# Sequence variants of a nanobody against an Lrp family regulator

The target is a DNA-binding Lrp family transcriptional regulator.

Target sequence: MKPIFVQLQCEPGKTYDVADAIYKTELVSELYSTSGEYDLLLKVYLPQEEDIGKFINQNIVNIPGIVRSLTTLTFTAF

Starting nanobody, numbered sequentially along the chain: QLQLVESGGGLVQAGGSLRLSCTASGRIYSMGWFRQGPGKEREFVASIFGKPGYTYYADSVKGRFTISRDNAKNTLYLQMNSLKSEDTAVYYCAKLRPPNEDFFDDPEGYAAVWGKGTRVTVSS

A model of the two together, with the target as the first chain:
Amino acid sequence: MKPIFVQLQCEPGKTYDVADAIYKTELVSELYSTSGEYDLLLKVYLPQEEDIGKFINQNIVNIPGIVRSLTTLTFTAF
Amino acid sequence: QLQLVESGGGLVQAGGSLRLSCTASGRIYSMGWFRQGPGKEREFVASIFGKPGYTYYADSVKGRFTISRDNAKNTLYLQMNSLKSEDTAVYYCAKLRPPNEDFFDDPEGYAAVWGKGTRVTVSS
Repeated sequence: MKPIFVQLQCEPGKTYDVADAIYKTELVSELYSTSGEYDLLLKVYLPQEEDIGKFINQNIVNIPGIVRSLTTLTFTAF
Repeated sequence: QLQLVESGGGLVQAGGSLRLSCTASGRIYSMGWFRQGPGKEREFVASIFGKPGYTYYADSVKGRFTISRDNAKNTLYLQMNSLKSEDTAVYYCAKLRPPNEDFFDDPEGYAAVWGKGTRVTVSS
């Protein structure tokens, strides 16, 4: 399986509500709170060449409290 | 506490079809089917992850079996077509943890909750 990483910036006071909603998707293998410009880091394994934009639209965009997201694709694990 | 109950097993002739069901006592998204044939270790059959449902199949069943889920009924299905004698096994549904890079190395290790199993016998 091929991972992607998603970082989420959350509205003040909403990080735990967003994290709970993310956890309940049952798709995210690792979920961390982070320092810096973003508040959450998600590691997600999607099957072969699945439409990443569709995943984001169906599972991330509809969660209240997200200000912005950044999706990072991966190619090679060293 | 999540409970899983399989049903739909039985005796079927080779080339026939059978549909297994797995009813859950709570919400399910990430689920799988496993089977254990006579004298064999339990093996992965199919999985469905998350929403809307990302599916995977063992090579031995690909094109013949279809995993699906009815979220409103908390029910997982396995449609088995073109059955062969080697499909004879006890079939188990399982609640799965989200997949990691090593899922296909040990799919059984991702099972958090197991059903009791339902027996399928394919006669020649």

All structures and mutation effects described here come from computational prediction, not from measurement.

## 1. N100G

N100G, when placed in the starting design, shifts predicted binding favorably. Binder Asn100 packs against and hydrogen-bonds to target Tyr45, whereas glycine only grazes Tyr45 and Met1. Elsewhere, binder Phe49 and Phe104 reach target Pro47, and binder Tyr54 trades contact with target Leu46 and Pro47 for a hydrogen bond to Gln58. Glycine's flexibility may let the surrounding residues settle better. This variant becomes the running best.

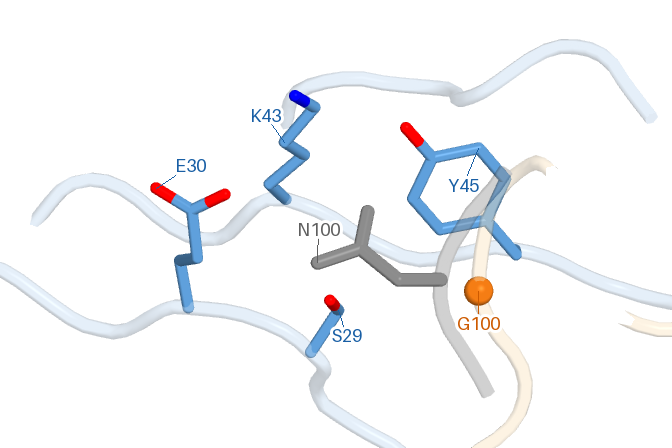
N100G near target Ser29, Glu30, Lys43 and Tyr45, with the old residue in gray, the new in orange and the target in blue. These views use one predicted model apiece and draw its polar contacts as dashes; a bond that most other predictions lack is treated as absent in the text.

## 2. S30D and K95R

S30D and K95R in the binder greatly weaken predicted binding. Binder Ser30 hydrogen-bonds with target Glu26, and binder Lys95 forms a salt bridge to the same residue. The variant cannot be placed reliably, so its contacts are unknown. Aspartate may repel the glutamate, or arginine may not fit where lysine does. Neither mutation is kept.

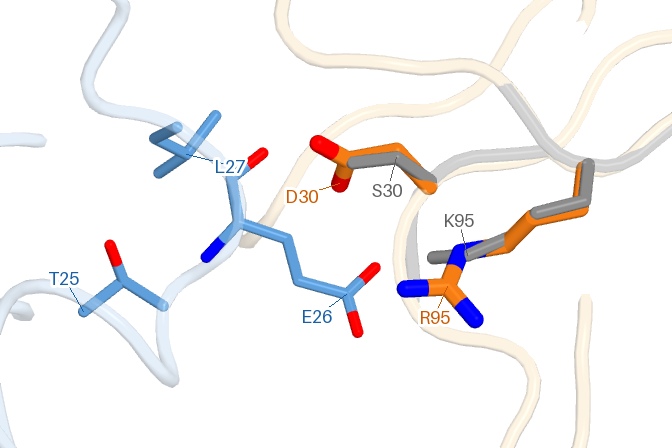
S30D and K95R, laid onto the earlier design's pose, beside target Thr25, Glu26 and Leu27.

## 3. Y29W and P52S

In the modelled complex, the Y29W and P52S variant binds about as favorably as the running best. Binder Trp29 retains tyrosine's contact with target Glu26 and adds a hydrogen bond to the Lys24 backbone. Binder Ser52 hydrogen-bonds to target Asn59, replacing proline's packing against Gln58. Hydrogen bonds from binder Lys51 and Tyr54 are lost, which may offset these gains. The running best is unchanged.

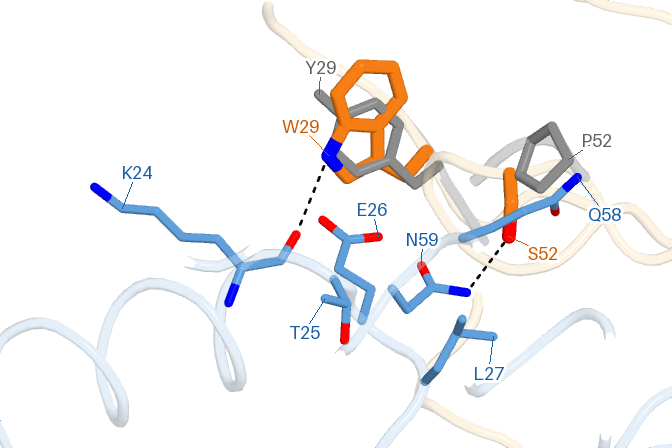
Y29W and P52S with target Lys24, Glu26, Gln58 and Asn59.

## 4. P99E

The model indicates that P99E severely weakens the interface. Binder Pro99 rests against target Tyr45, while the glutamate variant has no dependable pose. A charge is probably ill suited to the largely nonpolar surroundings of target Met1, Leu27 and Tyr45. The mutation is dropped.

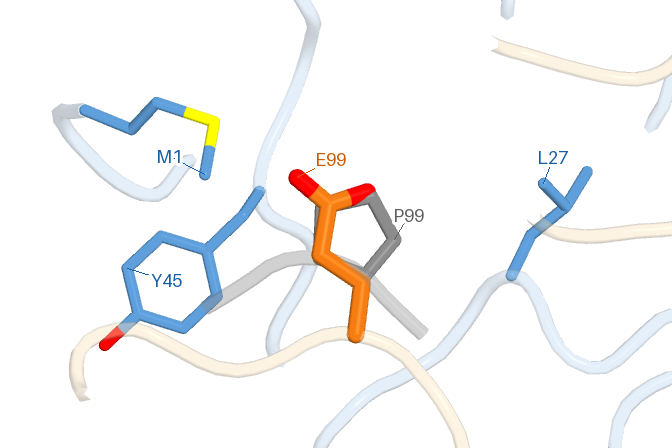
P99E near target Met1, Leu27 and Tyr45.

## 5. Y54L and P99L

The variant with Y54L and P99L is predicted to be affinity-enhancing. Binder Tyr54 contacts target Leu27, Asp51 and Phe55 and hydrogen-bonds to Gln58 and Asn59; leucine keeps only Phe55. Binder Leu99 retains target Tyr45 and also reaches Met1, plausibly burying more nonpolar surface. Binder Lys51 moves its backbone hydrogen bond from target Asn59 to Thr25. This comparison does not separate the two mutations, and both carry forward.

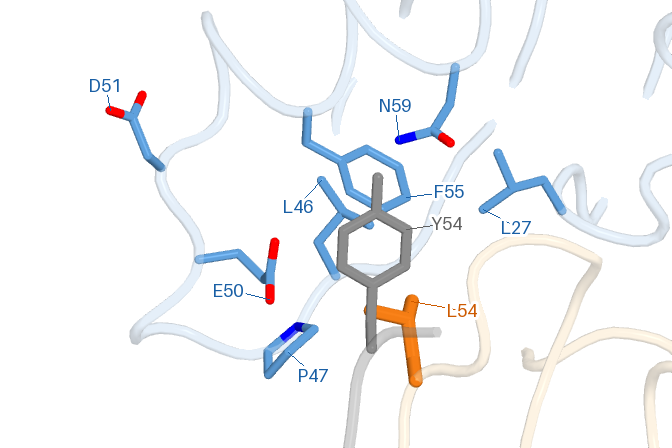
Y54L among target Leu27, Leu46, Asp51, Phe55 and Asn59.

## 6. P98V and E101V

P98V and E101V, when placed in the running best, shift computed binding very unfavorably. Binder Pro98 lies against target Glu26, and binder Glu101 against target Tyr45. With the valines, no trustworthy arrangement emerges. Beta-branched side chains might distort this loop, but neither mutation can be singled out. Both are discarded.

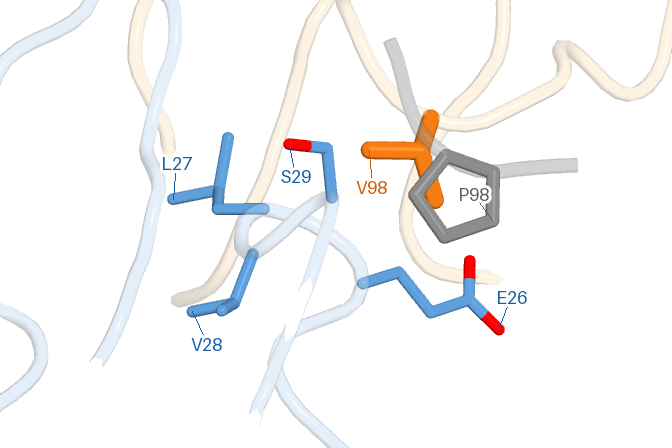
P98V beside target Glu26, Leu27, Val28 and Ser29.

## 7. L54V

L54V in the binder weakens predicted binding. Binder Val54 keeps leucine's contact with target Phe55 and adds Pro47, so the contacts alone do not explain the decline. The shorter side chain may fill the space less snugly. Leucine stays.

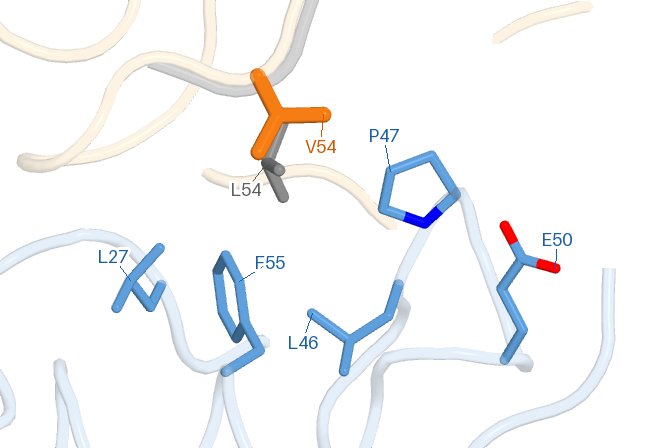
L54V with target Leu46, Pro47 and Phe55.

## 8. F49I and F104Y

In the modelled complex, the F49I and F104Y variant binds more favorably than the running best. Binder Phe49 has no consistent partner, whereas Ile49 meets target Phe55. Binder Tyr104 preserves the ring's contact with target Met1, adds Pro47 and hydrogen-bonds to the Gln48 backbone, presumably through its new hydroxyl.

The pose also shifts. Binder Tyr29 and Ser30 give up contacts with target Glu26, while binder Lys51, Leu54 and Pro98 engage target Asn59, Leu46 and Val28, respectively. The benefit could come from either mutation or both, and the pair joins the running best.

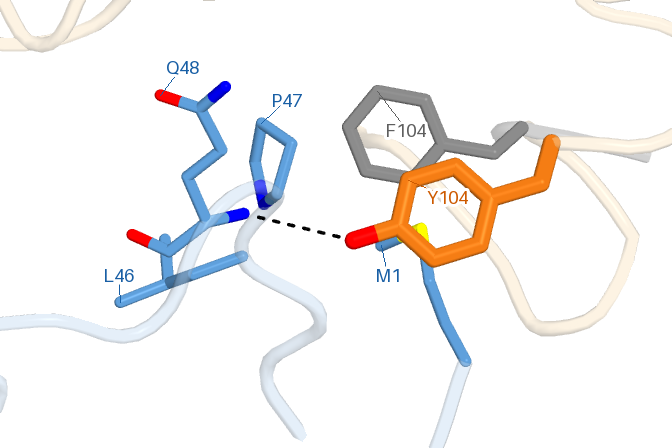
F104Y, with the old binder laid onto the new pose, near target Met1, Pro47 and Gln48.

## 9. Y29E

The model indicates that Y29E leaves the interface about as strong as before. Binder Tyr29 leans on target Thr25, while glutamate only brushes Lys24 and Thr25. The ring therefore seems to contribute little in this pose, and no salt bridge to the target lysine appears. Tyrosine is retained.

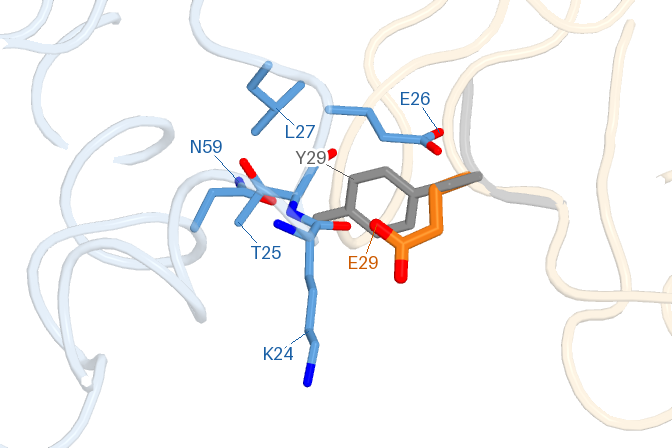
Y29E beside target Lys24, Thr25 and Glu26.

## 10. I49F and Y104L

The variant with I49F and Y104L is predicted to be affinity-lowering. Binder position 49 loses target Phe55. Binder Leu104 holds target Met1 but loses Pro47 and, lacking a hydroxyl, the bond to Gln48. The pose shifts, returning binder Tyr29 and Ser30 to target Glu26, apparently without making up the loss. Neither mutation is kept.

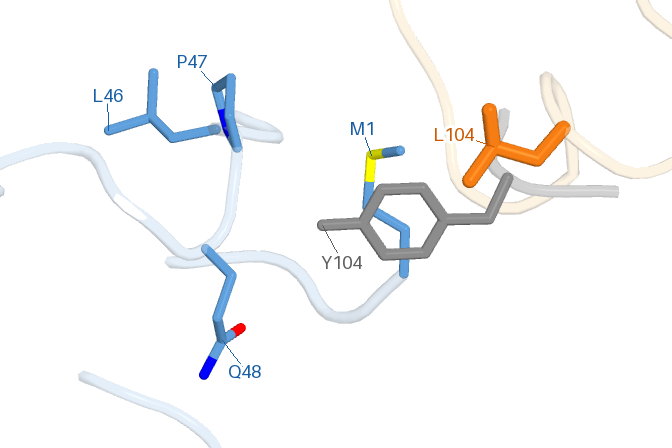
Y104L near target Met1, Leu46, Pro47 and Gln48.

## 11. L99P

L99P, when placed in the running best, shifts predicted binding very unfavorably. Binder Leu99 now packs against target Met1 and Pro47, whereas proline makes only glancing contact with Glu26, Ser29 and Tyr45. The backbone hydrogen bond between binder Glu101 and target Met1 also disappears, as does packing of binder Ile49 and Leu54 against target Phe55 and Leu46, respectively. This lone reversion suggests that leucine supplies both nonpolar reach and a suitable loop shape. It stays.

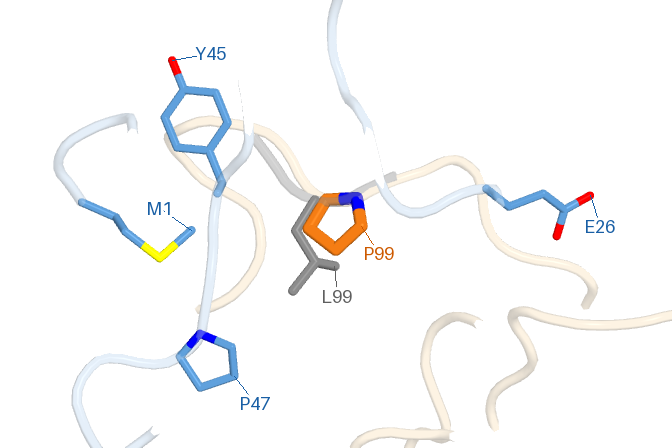
L99P with target Met1, Glu26, Tyr45 and Pro47.

## 12. Y29L and P52T

Y29L and P52T in the binder sharply weaken computed binding. Binder position 29 moves from target Thr25 to Glu26, and binder Thr52 presses against target Gln58, which proline scarcely reaches. However, binder Ile49, Lys51 and Leu54 lose target Phe55, Asn59 and Leu46, respectively. Since position 29 tolerates glutamate, losing proline's backbone restraint is the likelier cause, though it is not tested alone. Both mutations are dropped.

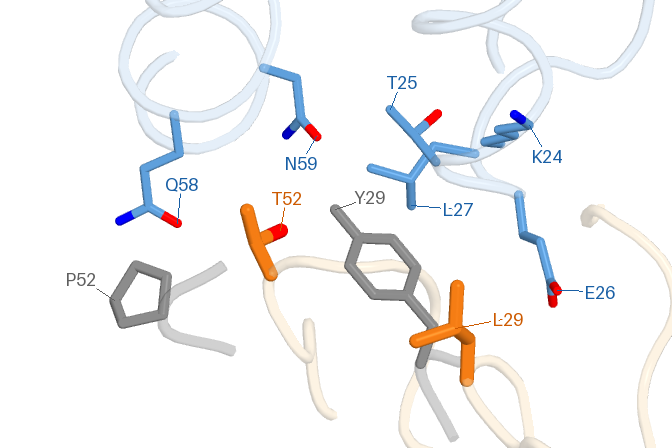
Y29L and P52T near target Thr25, Glu26, Gln58 and Asn59.

## 13. G50A and K51R

In the modelled complex, the G50A and K51R variant binds far less favorably than the running best. Binder Ala50 packs against target Leu27 and Phe55, which glycine only skims, and binder Arg51 keeps the backbone bond to target Asn59. Binder Ile49 loses target Phe55. The added methyl may wedge the surfaces apart, although arginine could also be responsible. The running best stands.

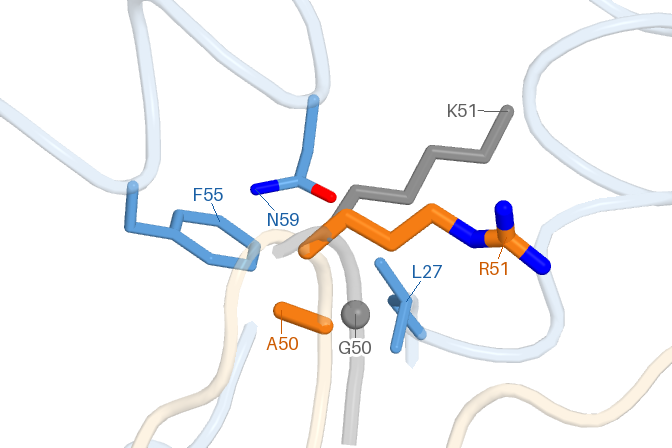
G50A and K51R beside target Leu27, Phe55 and Asn59.

## 14. G100R and P107W

The model indicates that G100R and P107W greatly weaken the interface. Binder Arg100 packs against target Tyr45, which glycine hardly touches, and binder position 107 has no stable target contact before or after. The contacts do not explain the result; replacing glycine and proline with bulky residues may disfavor the loop's conformation. Neither mutation carries forward.

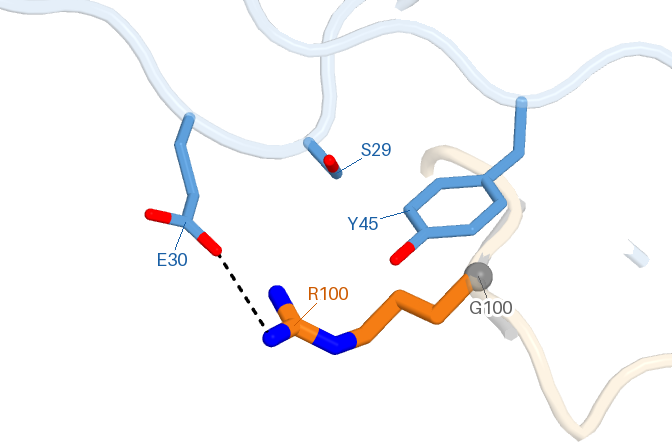
G100R near target Ser29, Glu30 and Tyr45.

## 15. P98N

Variant P98N is predicted to be affinity-lowering. Binder Pro98 sits against target Glu26 and Val28. Asparagine forms a backbone-to-backbone hydrogen bond with target Glu26 and contacts Leu27, Val28 and Ser29. These gains may not repay the loss of proline's rigidity or the cost of burying a polar amide. Proline remains.

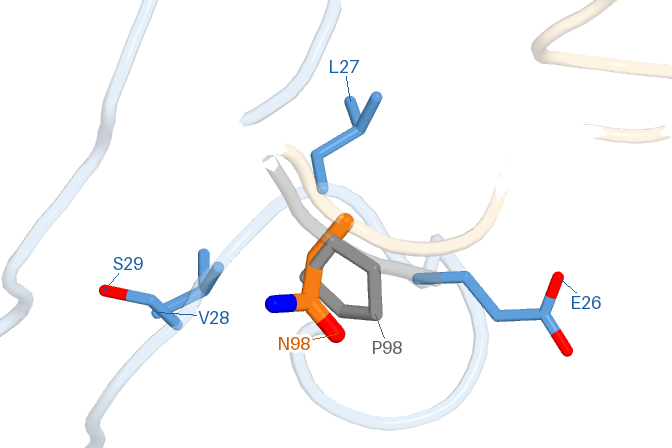
P98N with target Glu26, Leu27, Val28 and Ser29.

## 16. P98L

P98L, when placed in the running best, shifts expected binding very unfavorably. Binder Leu98 loses proline's packing and only grazes target Glu26 and Leu27. Binder Pro52 gains target Gln58, but binder Ile49 loses target Phe55. Together with the asparagine and valine variants, this suggests that proline's shape matters more than hydrophobicity. The mutation is discarded.

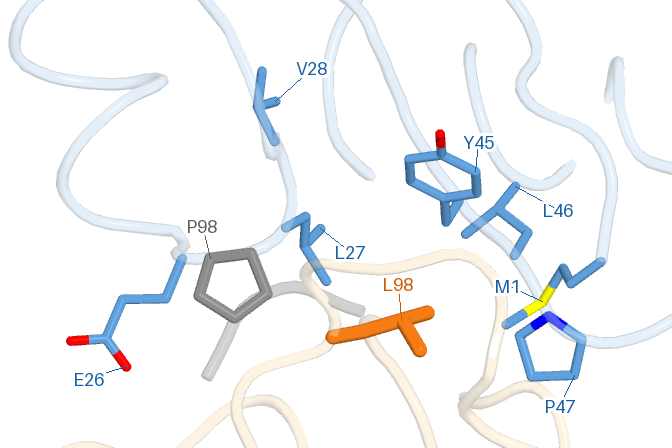
P98L among target Met1, Glu26, Leu27, Val28 and Tyr45.

## Best design and target preferences

The best design is variant 8, which carries F49I, Y54L, P99L, N100G and F104Y. It is predicted to bind far better than the start, with a confidently modelled interface.

Final sequence: QLQLVESGGGLVQAGGSLRLSCTASGRIYSMGWFRQGPGKEREFVASIIGKPGLTYYADSVKGRFTISRDNAKNTLYLQMNSLKSEDTAVYYCAKLRPLGEDFYDDPEGYAAVWGKGTRVTVSS

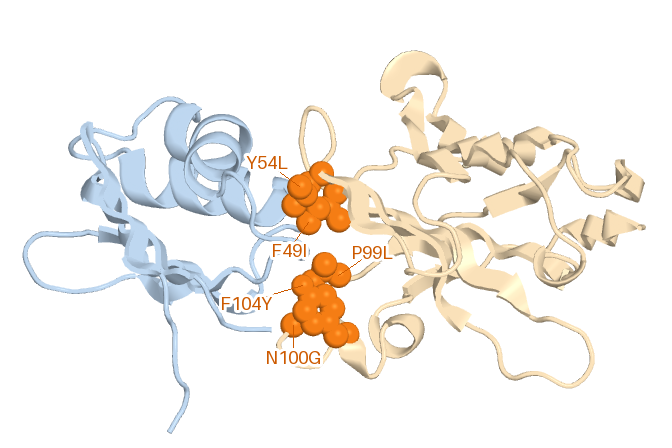
The final complex, with the target pale blue, the binder pale orange and side chains that differ from the start as orange spheres.

The predictions favor nonpolar coverage of two target patches. Around target Met1 and Pro47, they favor binder Leu99 and Tyr104, whose ring packs while its hydroxyl can reach the target backbone, alongside the aromatic binder Tyr56 and Phe103. Around target Leu46 and Phe55, they favor aliphatic side chains: isoleucine at binder position 49, and leucine over valine at 54. The preferences at 49 and 104 rest on paired mutations.

The favored design also has a salt bridge from binder Lys95 to target Glu26, and backbone hydrogen bonds from binder Lys51 and Glu101 to target Asn59 and Met1. Binder Pro98 and Gly100 appear to set the loop's shape, while position 29 is comparatively permissive.

The predictions argue against replacing binder Pro98 or putting glutamate or proline at 99. Less certainly, they disfavor an acid near target Glu26, added bulk at binder Gly50 or Gly100, and threonine at 52. New local contacts bring no predicted benefit in the variants where binder Ile49 loses target Phe55.